# Fitting a Minibinder to a SnoaL-like Domain

The site posed two chemical problems at once. Its helices displayed nonpolar side chains among glutamines and an aspartate, while a neighboring loop exposed aromatic rings and backbone polar groups. A binder had to cover the greasy surface without stranding hydrogen-bonding groups.

The target was a SnoaL-like domain-containing protein from Actinomycetes: MHPFRQAVENGDLAAAEALFADDVVFTSPIAFKPYPGKAVTAAFLRGAARVFEDFQYVREIVNVDGRDHALVFTAKVKGRVVHGCDFLHLNEDGLIDELTVMVRPLSAATALSEAMGAQFDRIQQEALGG

The starting minibinder had 71 residues: SAVRRPFTPRELRGLARQASRAEAFLRARGAGPGEIRRKTKIALWMDLPWVGMDDIDVDYAYEVVQRYLRR

The two are predicted to dock like this:
Amino acid sequence: MHPFRQAVENGDLAAAEALFADDVVFTSPIAFKPYPGKAVTAAFLRGAARVFEDFQYVREIVNVDGRDHALVFTAKVKGRVVHGCDFLHLNEDGLIDELTVMVRPLSAATALSEAMGAQFDRIQQEALGG
Amino acid sequence: SAVRRPFTPRELRGLARQASRAEAFLRARGAGPGEIRRKTKIALWMDLPWVGMDDIDVDYAYEVVQRYLRR
């Protein structure tokens, strides 16, 4: 089990954030353009943690060299069931330098977009303060 | 690839408002000019998807917004 999964499952977002490389690139399930940097990535992680209900990782797939992890999850957003995957890439120091999140179905992704949008000012201030 | 196009007046006012808010927040916390520039670009980068401008080049958007604010 990757430490990021353990940290998220324990609700220890500070521990999860410590696993990001400073130059991590975050690709959200909503926006086309990836976001650069640990501060922005951590802000989105904290926002997602406030939005997702009943969050649970249900499968982990690791490639042969251990550098790529796929963490499949289920959750709810405003009562809608969401299936998603957190794709992690690890750099040579074992830190996460790429985080890509994908979700389905469309109705759950739309609900997620709306819920994150409602928190946008807070997420942005967290990103700028970090 | 990132797009560089003229902004509508509504788009420009919205982005300018967001940039000004980010700059005021950063100045209140003692940020210097370099940090303000960098983090205001981040704020615009975060905002573009929510206002239907997800495809826009953020460096371009920043420059356009700064010219508007300095007029």

All structures and effects on binding were a prediction model's plausible guesses, and none was measured. Each variant was made from the best design so far, the incumbent, and compared with it. Every mutation was in the binder.

## W45Y/M46I

In binder helix 2, Trp45 lay along target Lys33 to Pro36, hydrogen-bonding to the Pro34 backbone. Met46 nestled among target Tyr35, Val40, Phe44, Phe120, Ile123, Gln124 and Ala127. With tyrosine and isoleucine in their places, the variant was a poorer predicted binder. It had no reliably modelled pose, so contacts could not assign the blame.

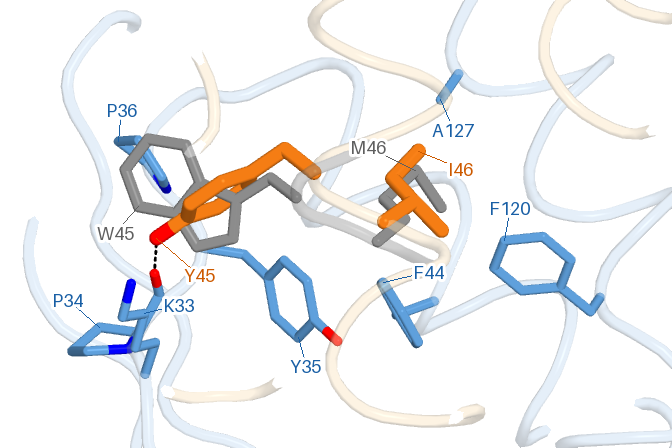
W45Y/M46I near target Lys33 to Pro36, Phe44 and Phe120, with old side chains gray, new ones orange and target residues blue. In every panel, a dashed line is a polar contact in that particular model; the text follows the consensus of the predictions, so the two can differ.

## A22M/I56Q

Ala22, in helix 1, grazed target Leu128, and the backbone of loop residue Ile56 hydrogen-bonded to target Lys33. Replacing both was predicted to destabilize the complex greatly. The binder's placement became uncertain, leaving the cause unresolved.

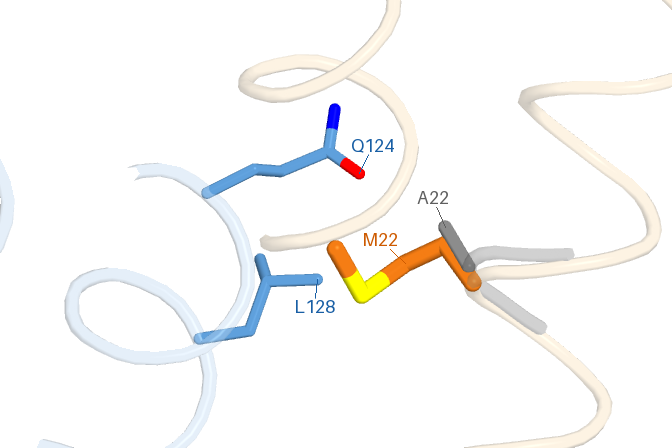
A22M near target Gln124 and Leu128, with the variant superimposed on the earlier design's pose.

## W45Y/P49A

This variant replaced Trp45, on the target loop, and Pro49, a helix 2 residue touching target Ala31. It was a far better predicted binder and became the incumbent.

Tyr45 kept the hydrogen bond to target Pro34, and Ala49 met target Tyr35. Binder Ile42 and Trp50 gained contacts with target Leu128 and Ile30, respectively, although binder Asp47 and Asp54 lost some. Removing proline may have relaxed the helix, but neither mutation was tested alone.

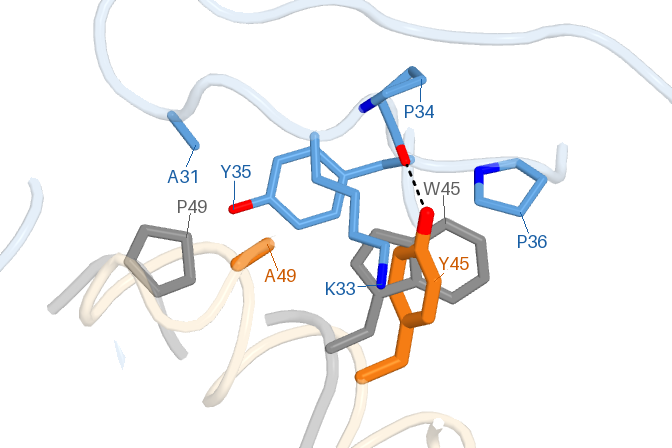
W45Y/P49A beside target Ala31 and Lys33 to Pro36.

## R21H

Arg21, in helix 1, formed a salt bridge with target Asp121. Histidine left predicted binding essentially unchanged and was not adopted. It scarcely reached Asp121, but binder Gln18 gained a hydrogen bond to target Gln124, and binder Trp50 packed more widely. Either the salt bridge contributed little or these gains offset its loss.

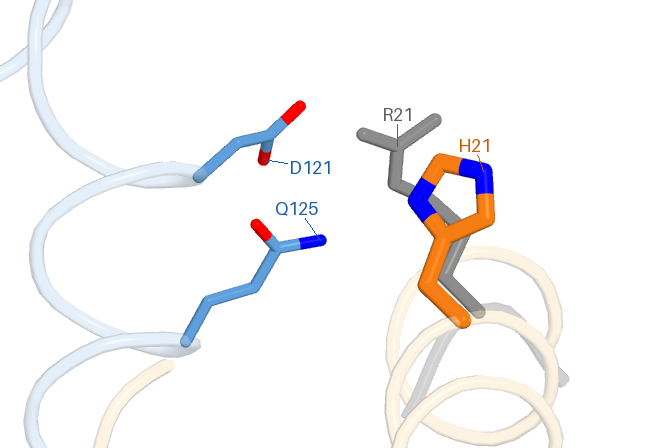
R21H beside target Asp121 and Gln125.

## I42L/W50P

In helix 2, Ile42 rested on target Leu128, while Trp50 covered target Ile30, Met116, Gly117 and Phe120. The paired mutations were predicted to destabilize the complex.

Leu42 still met Leu128, but Pro50 reached only target Ala31. New backbone hydrogen bonds from binder Ala49 to target Phe32 and Lys33 evidently did not compensate. Trading a broad indole for a helix-disrupting proline was the likelier cause, though it was not isolated.

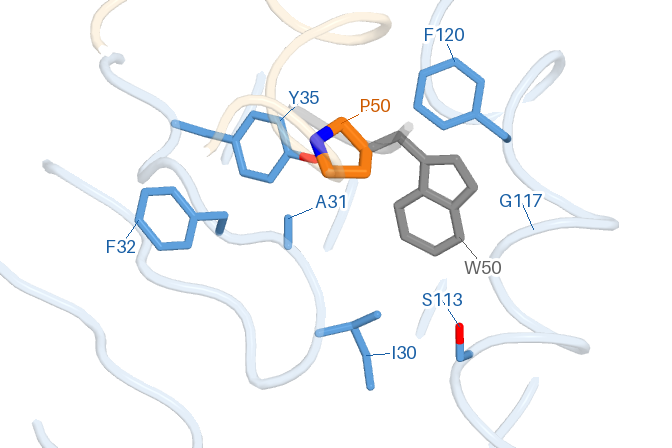
W50P among target Ile30, Ala31, Gly117 and Phe120.

## M46I

Met46 reached between target Tyr35, Val40 and Phe44 and the helix bearing Ile123, Gln124 and Ala127. Isoleucine alone made a far poorer predicted binder. It touched target Tyr35, Val40 and Phe120 but lost the rest. A shorter, β-branched side chain probably could not follow flexible methionine into this pocket, despite being nonpolar too.

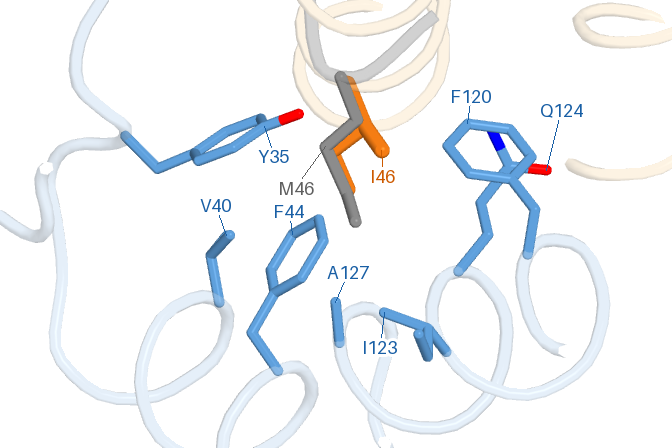
M46I among target Tyr35, Val40, Phe44, Phe120, Ile123, Gln124 and Ala127.

## I42S

Ile42 leaned against target Leu128. Serine here was predicted to destabilize the complex severely. It merely brushed target Val40, and binder Lys39 also lost its packing against Leu128. The small hydroxyl side chain presumably left a gap in a nonpolar cluster.

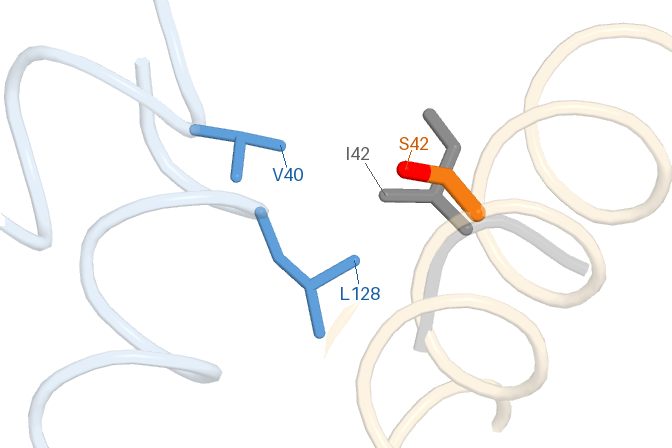
I42S near target Val40 and Leu128.

## F25T/A49F

Phe25, in helix 1, covered target Gln125, Leu128 and Gly130, while Ala49 touched target Tyr35. Removing one ring and adding another gave a much poorer predicted binder. No dependable pose emerged, so lost coverage at position 25 could not be distinguished from crowding at 49.

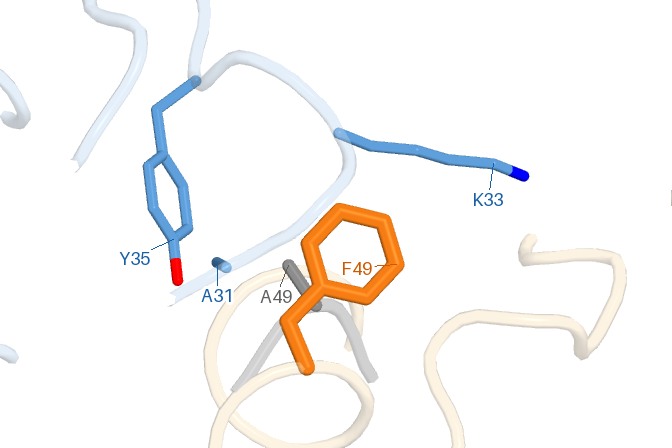
A49F near target Ala31, Lys33 and Tyr35.

## R21S/Y45F

Arg21 paired with target Asp121, and Tyr45 lay against target Lys33, Tyr35 and Pro36 while hydrogen-bonding to the Pro34 backbone. Together the mutations were predicted to destabilize the complex.

Both polar interactions disappeared, although Phe45 still touched Tyr35 and Pro36. Because R21H had tolerated losing the salt bridge, the missing tyrosine hydroxyl was the stronger suspect.

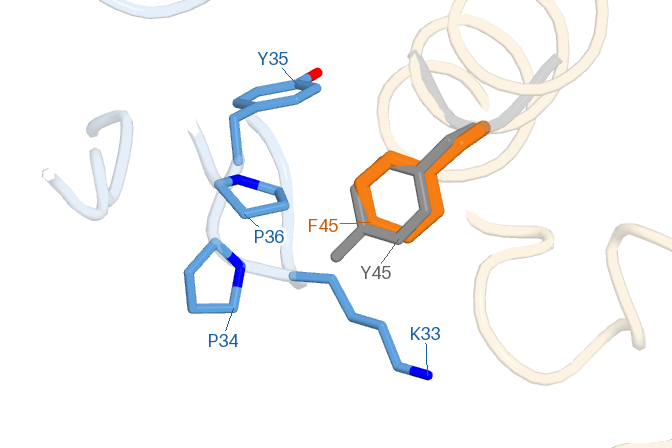
Y45F beside target Lys33 to Pro36.

## A49I

Ala49 offered only a methyl group to target Tyr35. Isoleucine was predicted to stabilize the complex, and this variant became the incumbent. Ile49 touched target Lys33 as well as Tyr35, while binder Tyr45, Trp50 and Asp54 gave up some packing. The larger aliphatic group probably filled the space against the loop more snugly.

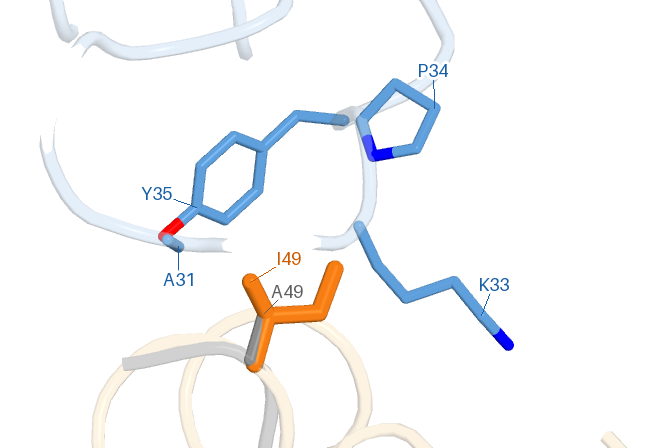
A49I beside target Ala31, Lys33, Pro34 and Tyr35.

## D54W

Loop residue Asp54 touched target Lys33 and hydrogen-bonded to it through its own backbone. With tryptophan, predicted binding was about the same, and the incumbent stayed. Trp54 lay against target Phe32 and Lys33 without that bond, and binder Arg17 gained a salt bridge to target Asp121. Gains and losses may have cancelled.

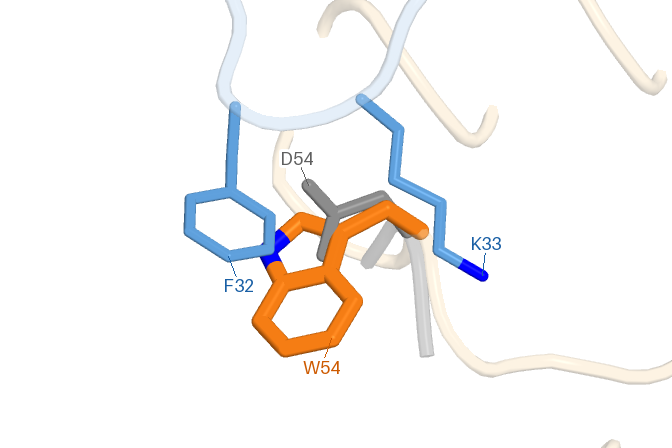
D54W beside target Phe32 and Lys33.

## D47Y

Asp47, in helix 2, made only glancing contact with target Phe120 and Gln124. The tyrosine variant was a better predicted binder and took over as incumbent.

Tyr47 settled against Phe120, and binder Gln18 hydrogen-bonded to Gln124, although binder Trp50 lost target Met116. An aromatic ring likely suited the phenylalanine better than a carboxylate, which is costly to strip of water.

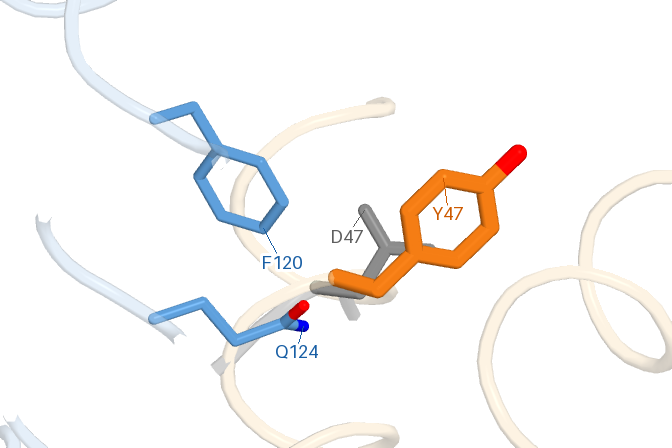
D47Y beside target Phe120 and Gln124.

## I42L

In this incumbent, Ile42 only skimmed target Val40 and Leu128. Leucine made no appreciable difference to predicted stability and was not kept. It remained in light contact with Leu128. Set beside I42S, this suggested that nonpolar bulk mattered here more than branching.

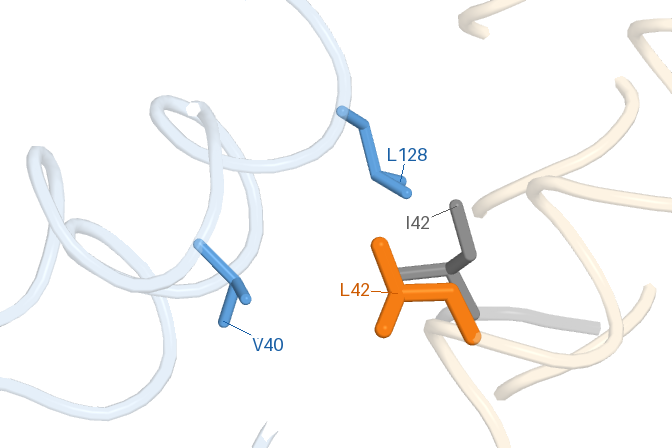
I42L near target Val40 and Leu128.

## D54Y

Asp54 still held target Lys33 through packing and a backbone hydrogen bond. Tyrosine gave a comparable predicted binder, so aspartate remained. Tyr54 preserved both interactions, touched target Phe32 and hydrogen-bonded to its backbone. The contacts did not explain why these additions brought no benefit.

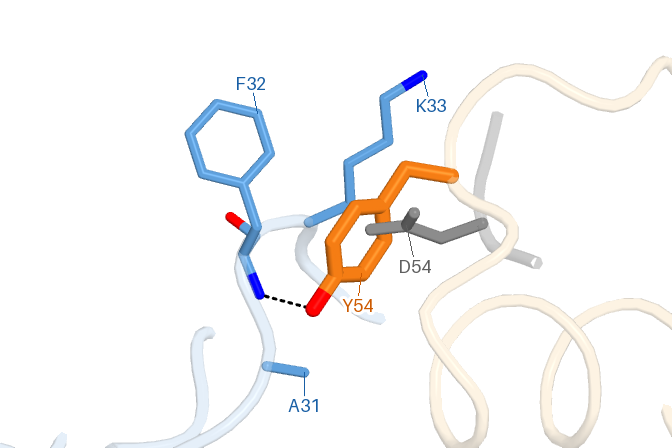
D54Y beside target Ala31, Phe32 and Lys33.

## K39F

Lys39, in helix 2, lay against target Leu128 and hydrogen-bonded to its backbone. Phenylalanine was predicted to destabilize the complex.

The ring kept the packing but could not form the bond. Farther away, binder Tyr45 lost its bond to target Pro34, and both it and binder Met46 parted from target Tyr35. Lysine may have anchored the end of the target helix and so aligned the wider interface.

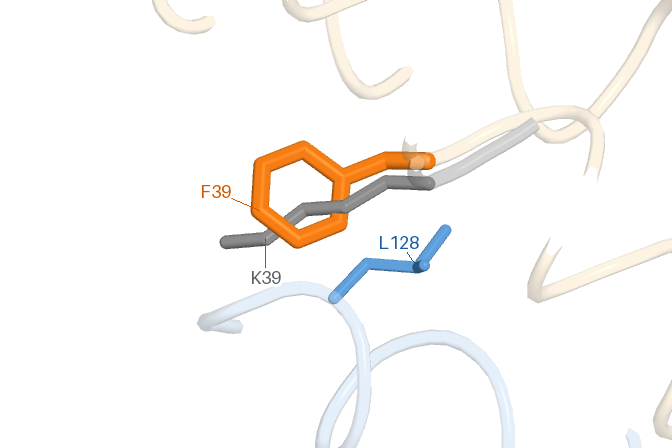
K39F beside target Leu128.

## A22K

Ala22 sat just within reach of target Leu128. Lysine produced a far poorer predicted binder. It hydrogen-bonded to the backbone of target Gly130, but binder Phe25 lost target Gln125 and Leu128, and binder Lys39 lost its packing on Leu128. A long side chain probably wedged the surfaces apart, a reading also consistent with A22M/I56Q.

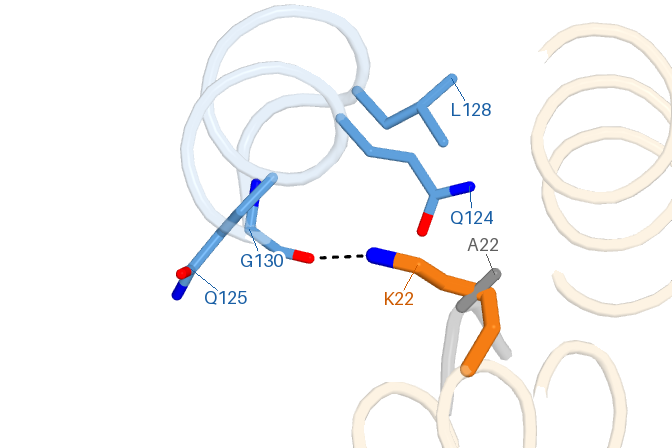
A22K near target Gln124, Gln125, Leu128 and Gly130.

## W45Y/D47Y/P49I and the target's preferences

The best design overall carried W45Y/D47Y/P49I, having reached Ile49 by way of alanine. It was a far better predicted binder than the starting design, with a confidently modelled interface.

Its sequence was: SAVRRPFTPRELRGLARQASRAEAFLRARGAGPGEIRRKTKIALYMYLIWVGMDDIDVDYAYEVVQRYLRR

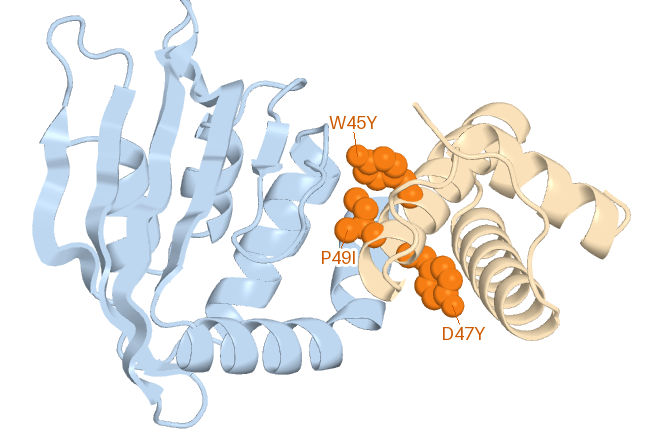
The final complex, with the target pale blue, the binder pale orange and side chains differing from the start as orange spheres.

The predictions favored an interface carried by binder helix 2. Flexible methionine at 46 filled the pocket between target helices, and aromatic residues at 47 and probably 50 covered target Phe120. Along the target loop, the preferred combination was a medium aliphatic side chain at 49 and a hydrogen-bond-donating ring at 45. Around target Leu128, it was lysine at 39, nonpolar bulk at 42, a small residue at 22 and, less certainly, phenylalanine at 25.

Binder positions 21 and 54 tolerated the single mutations tried, without predicted gain. The predictions argued against β-branched isoleucine at 46, a small polar residue at 42, a long one at 22 and loss of the donor at 39. From paired mutations only, they also cautioned against proline at 49 or 50 and phenylalanine at 45 or 49.